# Side-chain replacements in a minibinder against a Pedobacter EFG/EF2 domain protein

The target was a translation elongation factor EFG/EF2 domain-containing protein from Pedobacter.

Target sequence: MEAVRIKSDIIEAKEFNHINAYLANWDLSPVEGKALYAGAMNRAYAHLKIKMYKSLNNDSNVIWNVPEIELPIEFRSTIVAGLSFFLNYLEGIKGQSILLTFEINDGGYHAVDSELAGFNRVTTRAIISCFDPDHFEFKAHRVFRQTSFRGYNAEF

Starting minibinder: DEDEIEWLRIFPGRYGDELTIFAVMRYRDRDTGDINVIIFSLSRLKKLPKRVQKKVLAALAAALENQ

Predicted structure:
């Protein structure tokens, strides 16, 4: 077991803590994850599906495979910030520069309920799900069932 | 003997709607050999141990001098 310890009061860093051993051993081969976030009473609703892997370019990049009508531009900068935070977290774990490609392969919002904070949280959760797909399964599944009458179809 | 910093990066980020500046620092504890990674907002630098504060400030000063 790698003896890498994270010291942070940043919520995202605390949430990543349980995947540190996976991250230390990850060879940057493709991983996929998805998540849904719904705050109290379904406020801050967001969902996201990502794929990430070693970049073949000279820099890290994001590929948006979701049209802007389904994932508006105002949420994208928050998603990118969350991906950037993860990349720097990973570089700290590995002790070296890392170049990743992130594919955003699905995403959605609710016109009334979605907020930027929800996309920050769902980005973190989608990343975690790349390495521990069952971590949020119970909570996400329970939330989906509670909100299924809103016409949202999810298979978490 | 002091802990050795093996990796230190300062990077912009967002927390909700607000822009912030984060730091990630990797260091090895000389007594245990354990690798520690500290991740923090620069706005909370003063809450860290003094020796860490000094190293972060020295790294920032060096970066500015190289501009």
């Amino acid at each position: 077991m790698e003896a890498v310890r994270i010291k942070s009061d940043i919520i995202e860093a605390k949430e990543f803590n349980h995947i540190n051993a996976y991250l230390a051993n990850w060879d940057l081969s493709p991983v996929e994850g998805k998540a849904l976030y719904a705050g109290a009473m379904n406020r801050a609703y967001a969902h996201l599906k990502i794929k990430m892997y070693k970049s073949l370019n000279n820099d890290s990049n994001v590929i948006w495979n979701v049209p802007e009508i389904e994932l508006p531009i105002e949420f994208r900068s928050t998603i990118v910030a969350g991906l950037s935070f993860f990349l720097n977290y990973l570089e700290g774990i590995k002790g070296q520069s890392i170049l990743l490609t992130f594919e955003i392969n699905d995403g959605g919002y609710h016109a009334v309920d979605s907020e930027l904070a929800g996309f920050n949280r769902v980005t973190t959760r989608a990343i975690i799900s790349c390495f521990d797909p069952d971590h949020f399964e119970f909570k996400a599944h329970r939330v989906f069932r509670q909100t299924s009458f809103r016409g949202y179809n999810a298979e978490f | 003997d002091e802990d050795e910093i093996e990796w230190l990066r300062i990077f912009p980020g967002r927390y909700g709607d607000e822009l912030t500046i984060f730091a990630v620092m990797r260091y090895r504890d000389r007594d245990t050999g354990d690798i520690n990674v500290i991740i923090f907002s620069l706005s909370r630098l003063k809450k860290l141990p003094k020796r860490v504060q000094k190293k972060v400030l020295a790294a920032l000063a060096a970066a500015l001098e190289n501009q």

All structures and binding effects here were predicted, not measured, and may be mistaken.

Round 1. Phe22Ala, in the binder's second strand, sent computed binding sharply down. The phenylalanine ring had rested against the target's Ile10 and Phe85, whereas alanine only grazed Ile10. The binder's Arg14 also lost its contact with target Ala81. A methyl group probably could not fill the space between those large hydrophobic side chains. The starting design remained the reference, the best design so far.

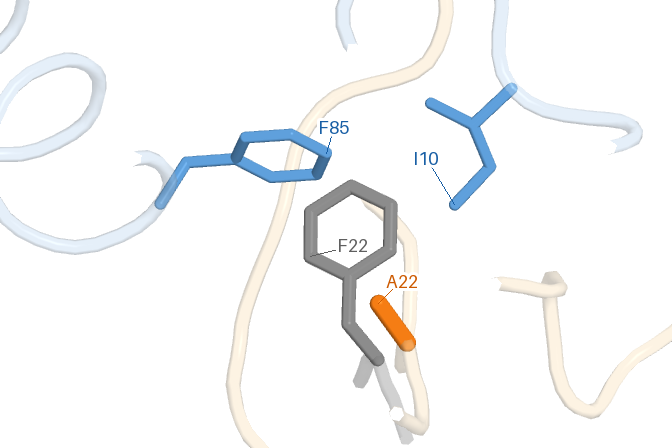
Phe22Ala beside target Ile10 and Phe85, with the old side chain in gray, the new one in orange and target residues in blue. Only one of the repeated predictions is pictured each time, with dashes for its possible hydrogen bonds; the text goes by what most predictions agree on, which may be fewer bonds.

Round 2. With Phe11Ile, Asp17Glu and Ile39Gln together, computed binding fell steeply, and no reliable complex emerged. In the reference, binder Phe11 lay against target Phe85 and Asn88, while Asp17, in a loop, just brushed target Leu116. Binder Ile39, in the third strand, made backbone hydrogen bonds to target Lys7 and Ser8 and nestled against Phe85 and Tyr89. Removing a ring and putting a polar amide beside those aromatics could both have hurt, but their effects could not be separated.

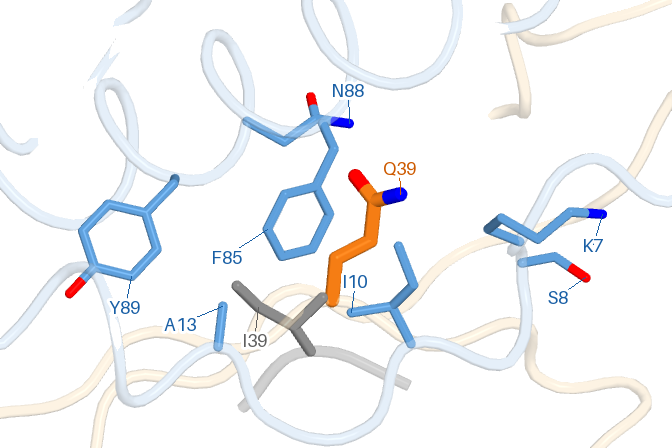
Ile39Gln with target Lys7, Ser8, Ile10, Ala13, Phe85, Asn88 and Tyr89.

Round 3. Phe11Leu alone brought a large drop in computed binding. The first-strand ring had covered target Phe85 and Asn88, and with leucine the binder could not be placed with confidence. Leucine is also hydrophobic, so the site seemed to need something more, perhaps the size or flat face of phenylalanine.

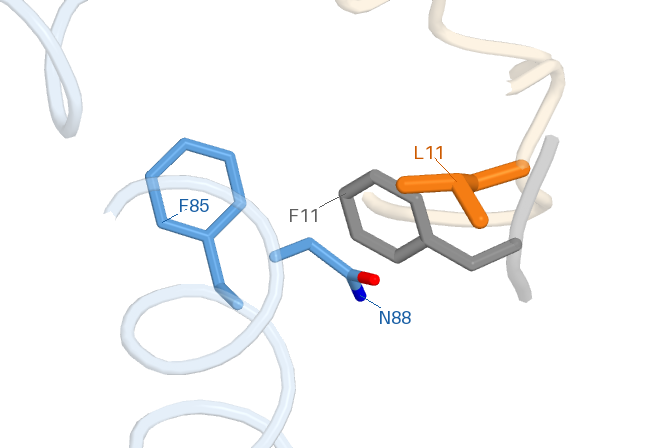
Phe11Leu near target Phe85 and Asn88.

Round 4. The replacements Pro12Gln, Ile35Tyr and Phe40Leu took computed binding far down and left the binding mode uncertain. Binder Ile35 had paired its backbone with target Ala3 and Arg5, with its side chain against Val4. Binder Pro12 had no consistent partner, and Phe40 hardly reached target Ile10. Tyrosine may have disturbed the strand pairing, or the other two changes may have unsettled the binder's own fold.

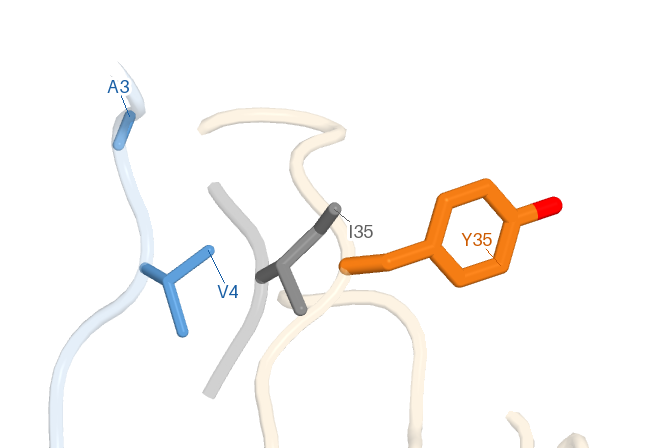
Ile35Tyr, overlaid on the reference pose, with target Ala3 and Val4.

Round 5. Computed binding went down with Trp7Phe. In the binder's first strand, tryptophan had spread across target Glu91, Gly95, Gln96 and Ser97. Phenylalanine kept the first three and picked up Gly92, but no longer reached Ser97. Glycines leave backbone exposed for a flat ring to lie on, and the broader indole probably covered this surface better.

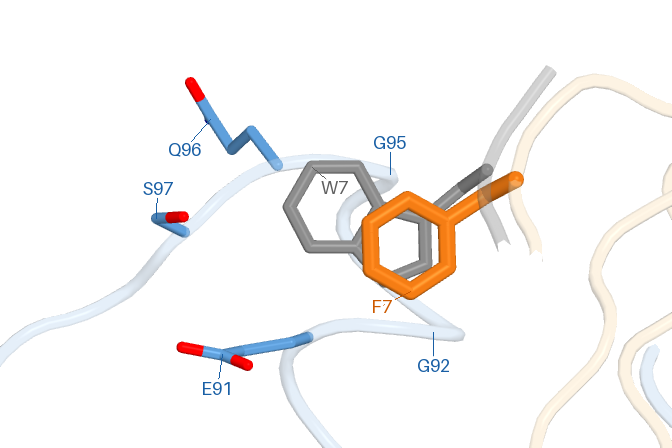
Trp7Phe among target Glu91, Gly92, Gly95, Gln96 and Ser97.

Round 6. Combining Asp17Leu, Phe22Asn and Asp34Met lowered computed binding greatly, with no dependable pose to inspect. Binder Asp17 had been peripheral, but third-strand Asp34 had formed a salt bridge with target Arg5, which methionine cannot do. Asparagine at binder position 22 also replaced the ring that had met target Ile10 and Phe85. That loss was a plausible cause given round 1, though it was not isolated here.

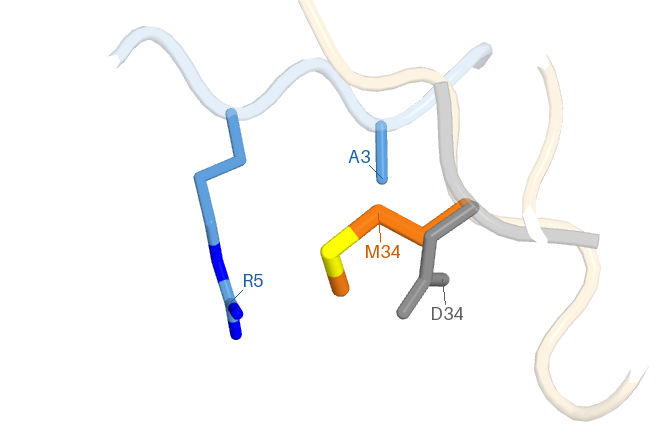
Asp34Met next to target Ala3 and Arg5.

Round 7. Phe22Ser, Val24Thr and Arg26Met, all in the binder's second strand, drove computed binding well below the reference. No convincing complex formed. Besides losing the Phe22 ring, the binder gained a hydroxyl where Val24 had lightly touched target Asn88 and Gly92. It also gave up Arg26, which had lain against target Gly95 and hydrogen-bonded to the backbone of Gly92 and Ile93. Arginine suits the free carbonyls at a helix end, whereas methionine has no side-chain donor to offer them. Any of the three could have contributed.

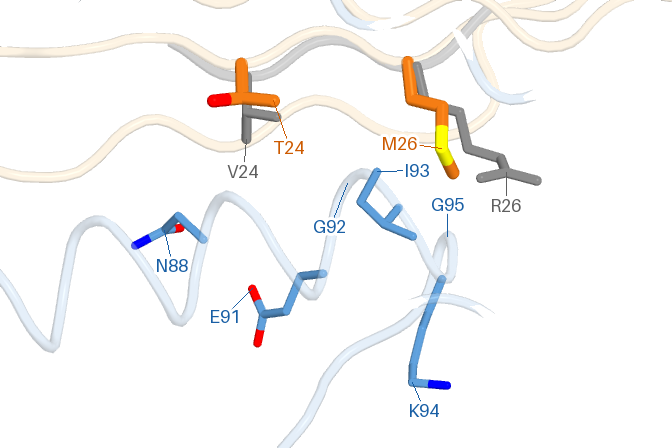
Arg26Met and Val24Thr, overlaid on the reference pose, with target Asn88, Glu91, Gly92, Ile93, Lys94 and Gly95.

Round 8. Arg44Val left computed binding essentially unchanged. This binder loop arginine had formed a salt bridge with target Asp9, and valine made no lasting contact. The ion pair apparently added little, as is common when water competes for both charges. The starting design was still the reference.

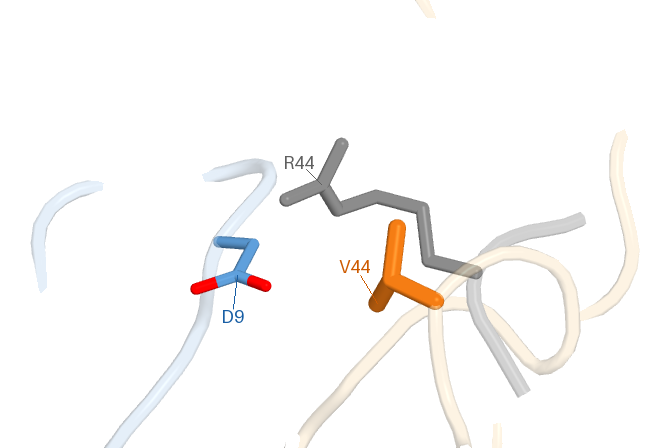
Arg44Val near target Asp9.

Round 9. With Arg9Lys, Tyr15Arg and Ser41Lys, computed binding went up. In the binder's first strand, Arg9 had only skimmed target Asn88 and Ser97. Lysine settled against Asn88, hydrogen-bonded to it and formed a salt bridge with target Glu91. Binder Tyr15 had been marginally in touch with target Ile11 and Glu12, and arginine made a salt bridge with Glu12. Binder Lys41, like the serine before it, scarcely met target Ile10. Better pairing with the target's glutamates was a likely explanation, although no replacement was tested alone. All three were carried forward in the new reference.

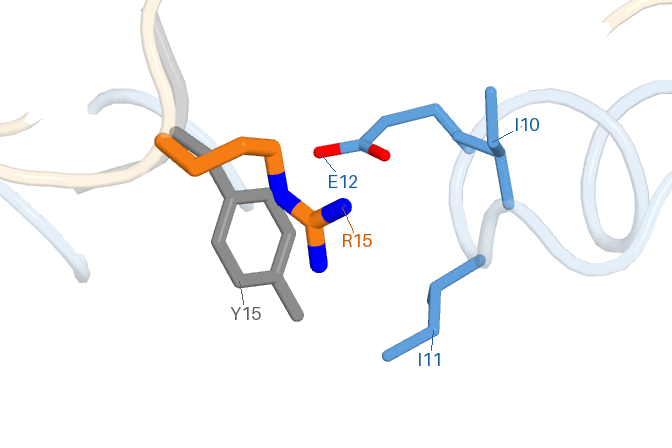
Tyr15Arg with target Ile10, Ile11 and Glu12.

Round 10. Ile39Met raised computed binding again, and the pose shifted. Isoleucine had bonded through its backbone to target Lys7 and Ser8 and touched Phe85 and Tyr89. Methionine paired its backbone with target Glu12 instead, kept both aromatic partners, and also reached the side of Glu12, Ala13 and Asn88. Binder Arg14 gained hydrogen bonds to target Ser77 and Thr78. Meanwhile, binder Phe11, Phe22 and Val37 lost contact with target Phe85, Ile10 and Ile6, respectively. The longer, flexible side chain may have allowed a better overall fit, so the gain need not have been purely local. This design became the reference.

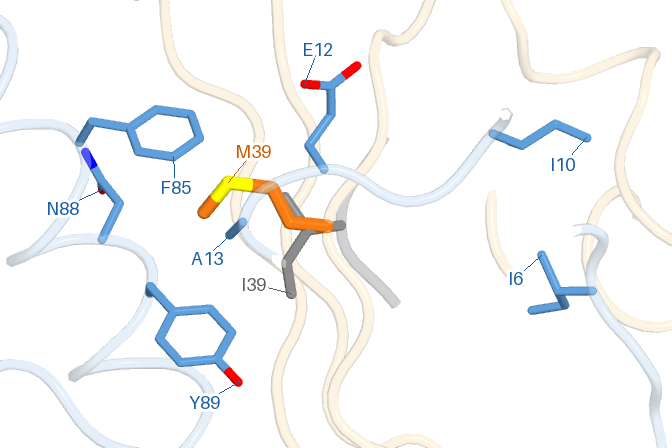
Ile39Met amid target Ile6, Ile10, Glu12, Ala13, Phe85, Asn88 and Tyr89.

Round 11. A steep fall in computed binding followed Lys9Pro, Phe11Leu and Lys41His, and the binder found no trustworthy position. Binder Lys9 had engaged target Asn88 and Glu91, Phe11 had touched Asn88, and Lys41 now lay against target Glu12. Proline removes the charge and tends to disrupt a strand, while histidine is shorter than lysine and mostly neutral. Phe11Leu had already been damaging alone in the starting design, so there were several possible causes.

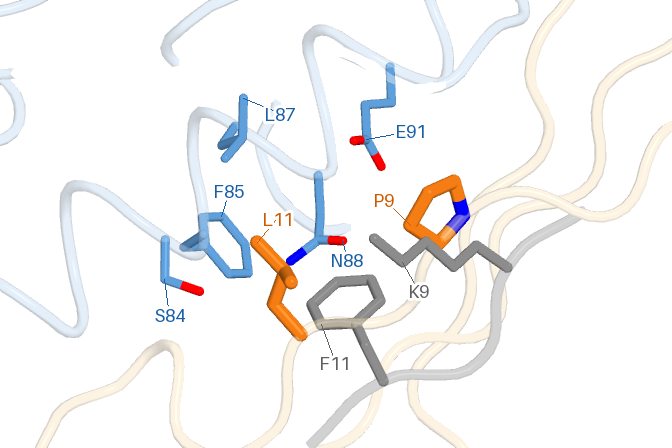
Lys9Pro and Phe11Leu, overlaid on the reference pose, with target Ser84, Phe85, Leu87, Asn88 and Glu91.

Round 12. Computed binding held about level with Asp29Glu, Lys47Tyr and Arg51Met. Binder Asp29, in the second strand, and Lys47, in a loop, had made glancing contact with target Ala3 and Ile10, respectively. Arg51, in the binder's helix, had leaned on target Val4. None of the new side chains kept a stable contact, which suggested that these edge positions contributed little. The replacements were not retained.

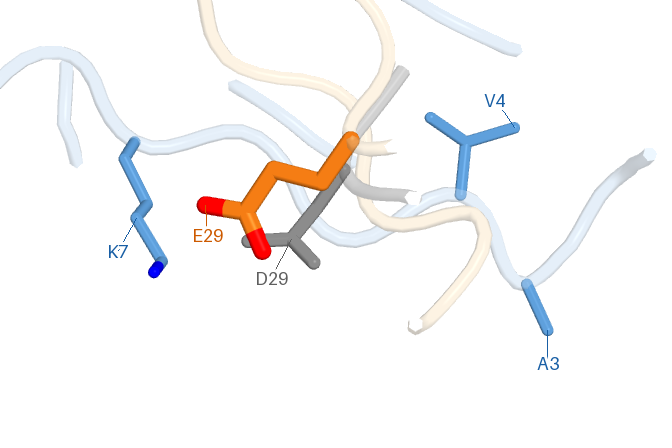
Asp29Glu near target Ala3, Val4 and Lys7.

Round 13. Arg14Trp, Val24Ala and Arg51Gln together cut computed binding severely, leaving the pose unresolved. Binder Arg14 had hydrogen-bonded to target Ser77 and Thr78 and rested on Ala81, and a rigid indole was unlikely to reproduce that network. Alanine shrank binder Val24, which had sat loosely by target Asn88, Tyr89 and Gly92. Since binder Arg51 had been replaced without evident cost in round 12, the other two changes were likelier suspects.

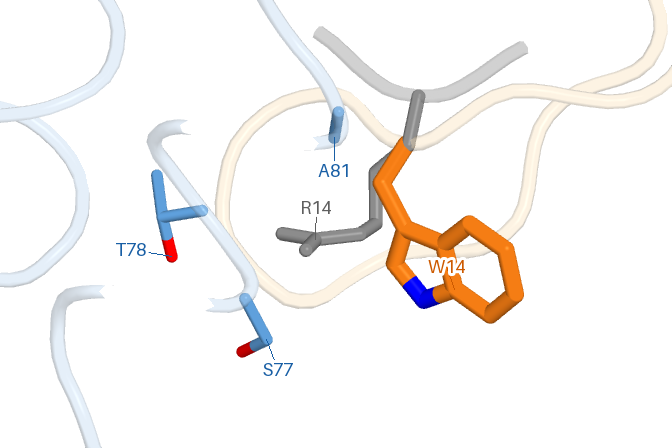
Arg14Trp with target Ser77, Thr78 and Ala81.

Round 14. Val24Ile added just one carbon, and computed binding went down sharply. Valine had been at the edge of contact with target Asn88, Tyr89 and Gly92, whereas isoleucine pressed against Tyr89 and Gly92. Binder Arg26 gained contact with target Gly95, but binder Trp7 left Gly95, Gln96 and Ser97 and came against Gly92. The extra bulk seemed to have pulled the indole out of place, so closer packing at one site may have cost more at another.

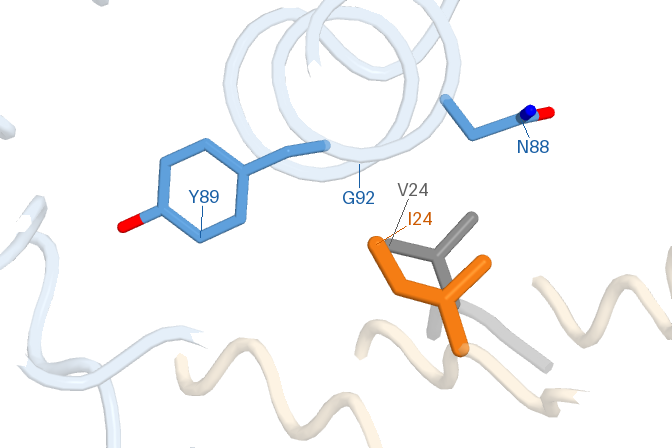
Val24Ile facing target Asn88, Tyr89 and Gly92.

Round 15. Lys9Tyr, Arg26Asp and Leu48Trp produced a large decline in computed binding and no credible complex. Tyrosine could not keep binder Lys9's salt bridge with target Glu91. Aspartate put a negative charge where binder Arg26 had donated a hydrogen bond to the backbone of target Ile93. Tryptophan greatly enlarged binder Leu48, a loop residue that had sat against target Ile10. Each was a conceivable liability, and their shares stayed unknown.

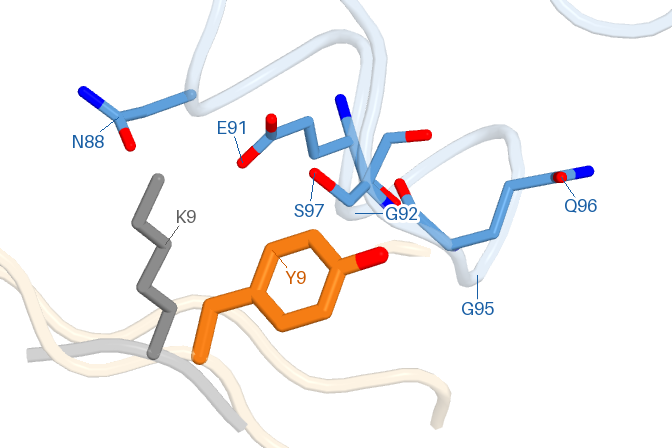
Lys9Tyr, overlaid on the reference pose, with target Asn88, Glu91, Gly92, Gly95, Gln96 and Ser97.

Round 16. Arg14Leu lowered computed binding. Leucine still touched target Ala81 but could not make arginine's hydrogen bonds to Ser77 and Thr78. Binder Arg15 lost its salt bridge with target Glu15, and the binder's third strand rearranged. There, Val37 and Ile38 left target Tyr89 and Ile11, while Ile35, Val37 and Ile38 gained contacts with target Ile6, Lys7 and Asp9, respectively. Arg14's polar tip therefore appeared to help hold the pose.

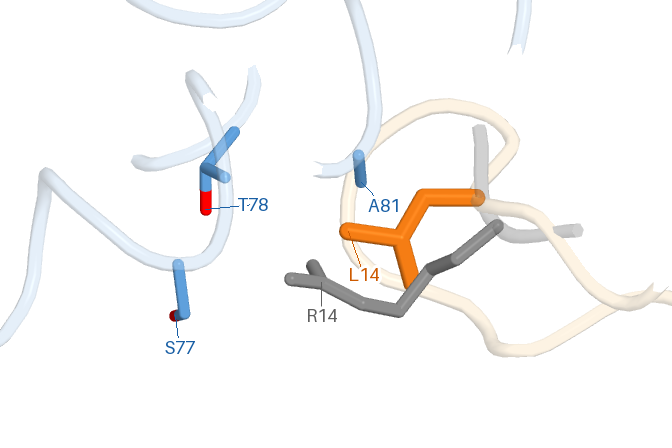
Arg14Leu beside target Ser77, Thr78 and Ala81.

The best design overall came from round 10 and carried Arg9Lys, Tyr15Arg, Ile39Met and Ser41Lys. Its computed binding was above the starting design's, and its interface was predicted with confidence.

Final minibinder: DEDEIEWLKIFPGRRGDELTIFAVMRYRDRDTGDINVIMFKLSRLKKLPKRVQKKVLAALAAALENQ

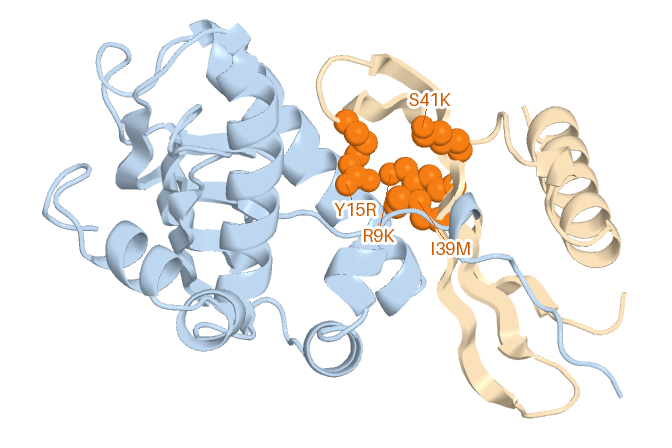
The whole final complex, with the target in pale blue, the binder in pale orange and side chains that differ from the start as orange spheres.

For this target, the predictions favored a hydrophobic center built around its Phe85, Asn88 and Tyr89. On the binder, that meant phenylalanine at positions 11 and 22 and flexible methionine at 39. Binder Val37 and Ile38 added nonpolar contacts, while the broad Trp7 ring covered target Glu91 and Gly95 through Ser97.

Around that center, the predictions favored long, positively charged side chains. Binder Arg14, which bonded to target Ser77 and Thr78, had the most direct support. Binder Lys9 paired with target Glu91, Arg15 with target Glu12 and Glu15, and Arg26 with the backbone of target Ile93, though these positions were only changed in combinations. Binder positions 29, 44, 47 and 51 looked tolerant in the designs tested. The changes to avoid, by these predictions, were shrinking the aromatics at binder positions 7, 11 and 22, removing the hydrogen-bonding tip at 14, and enlarging Val24.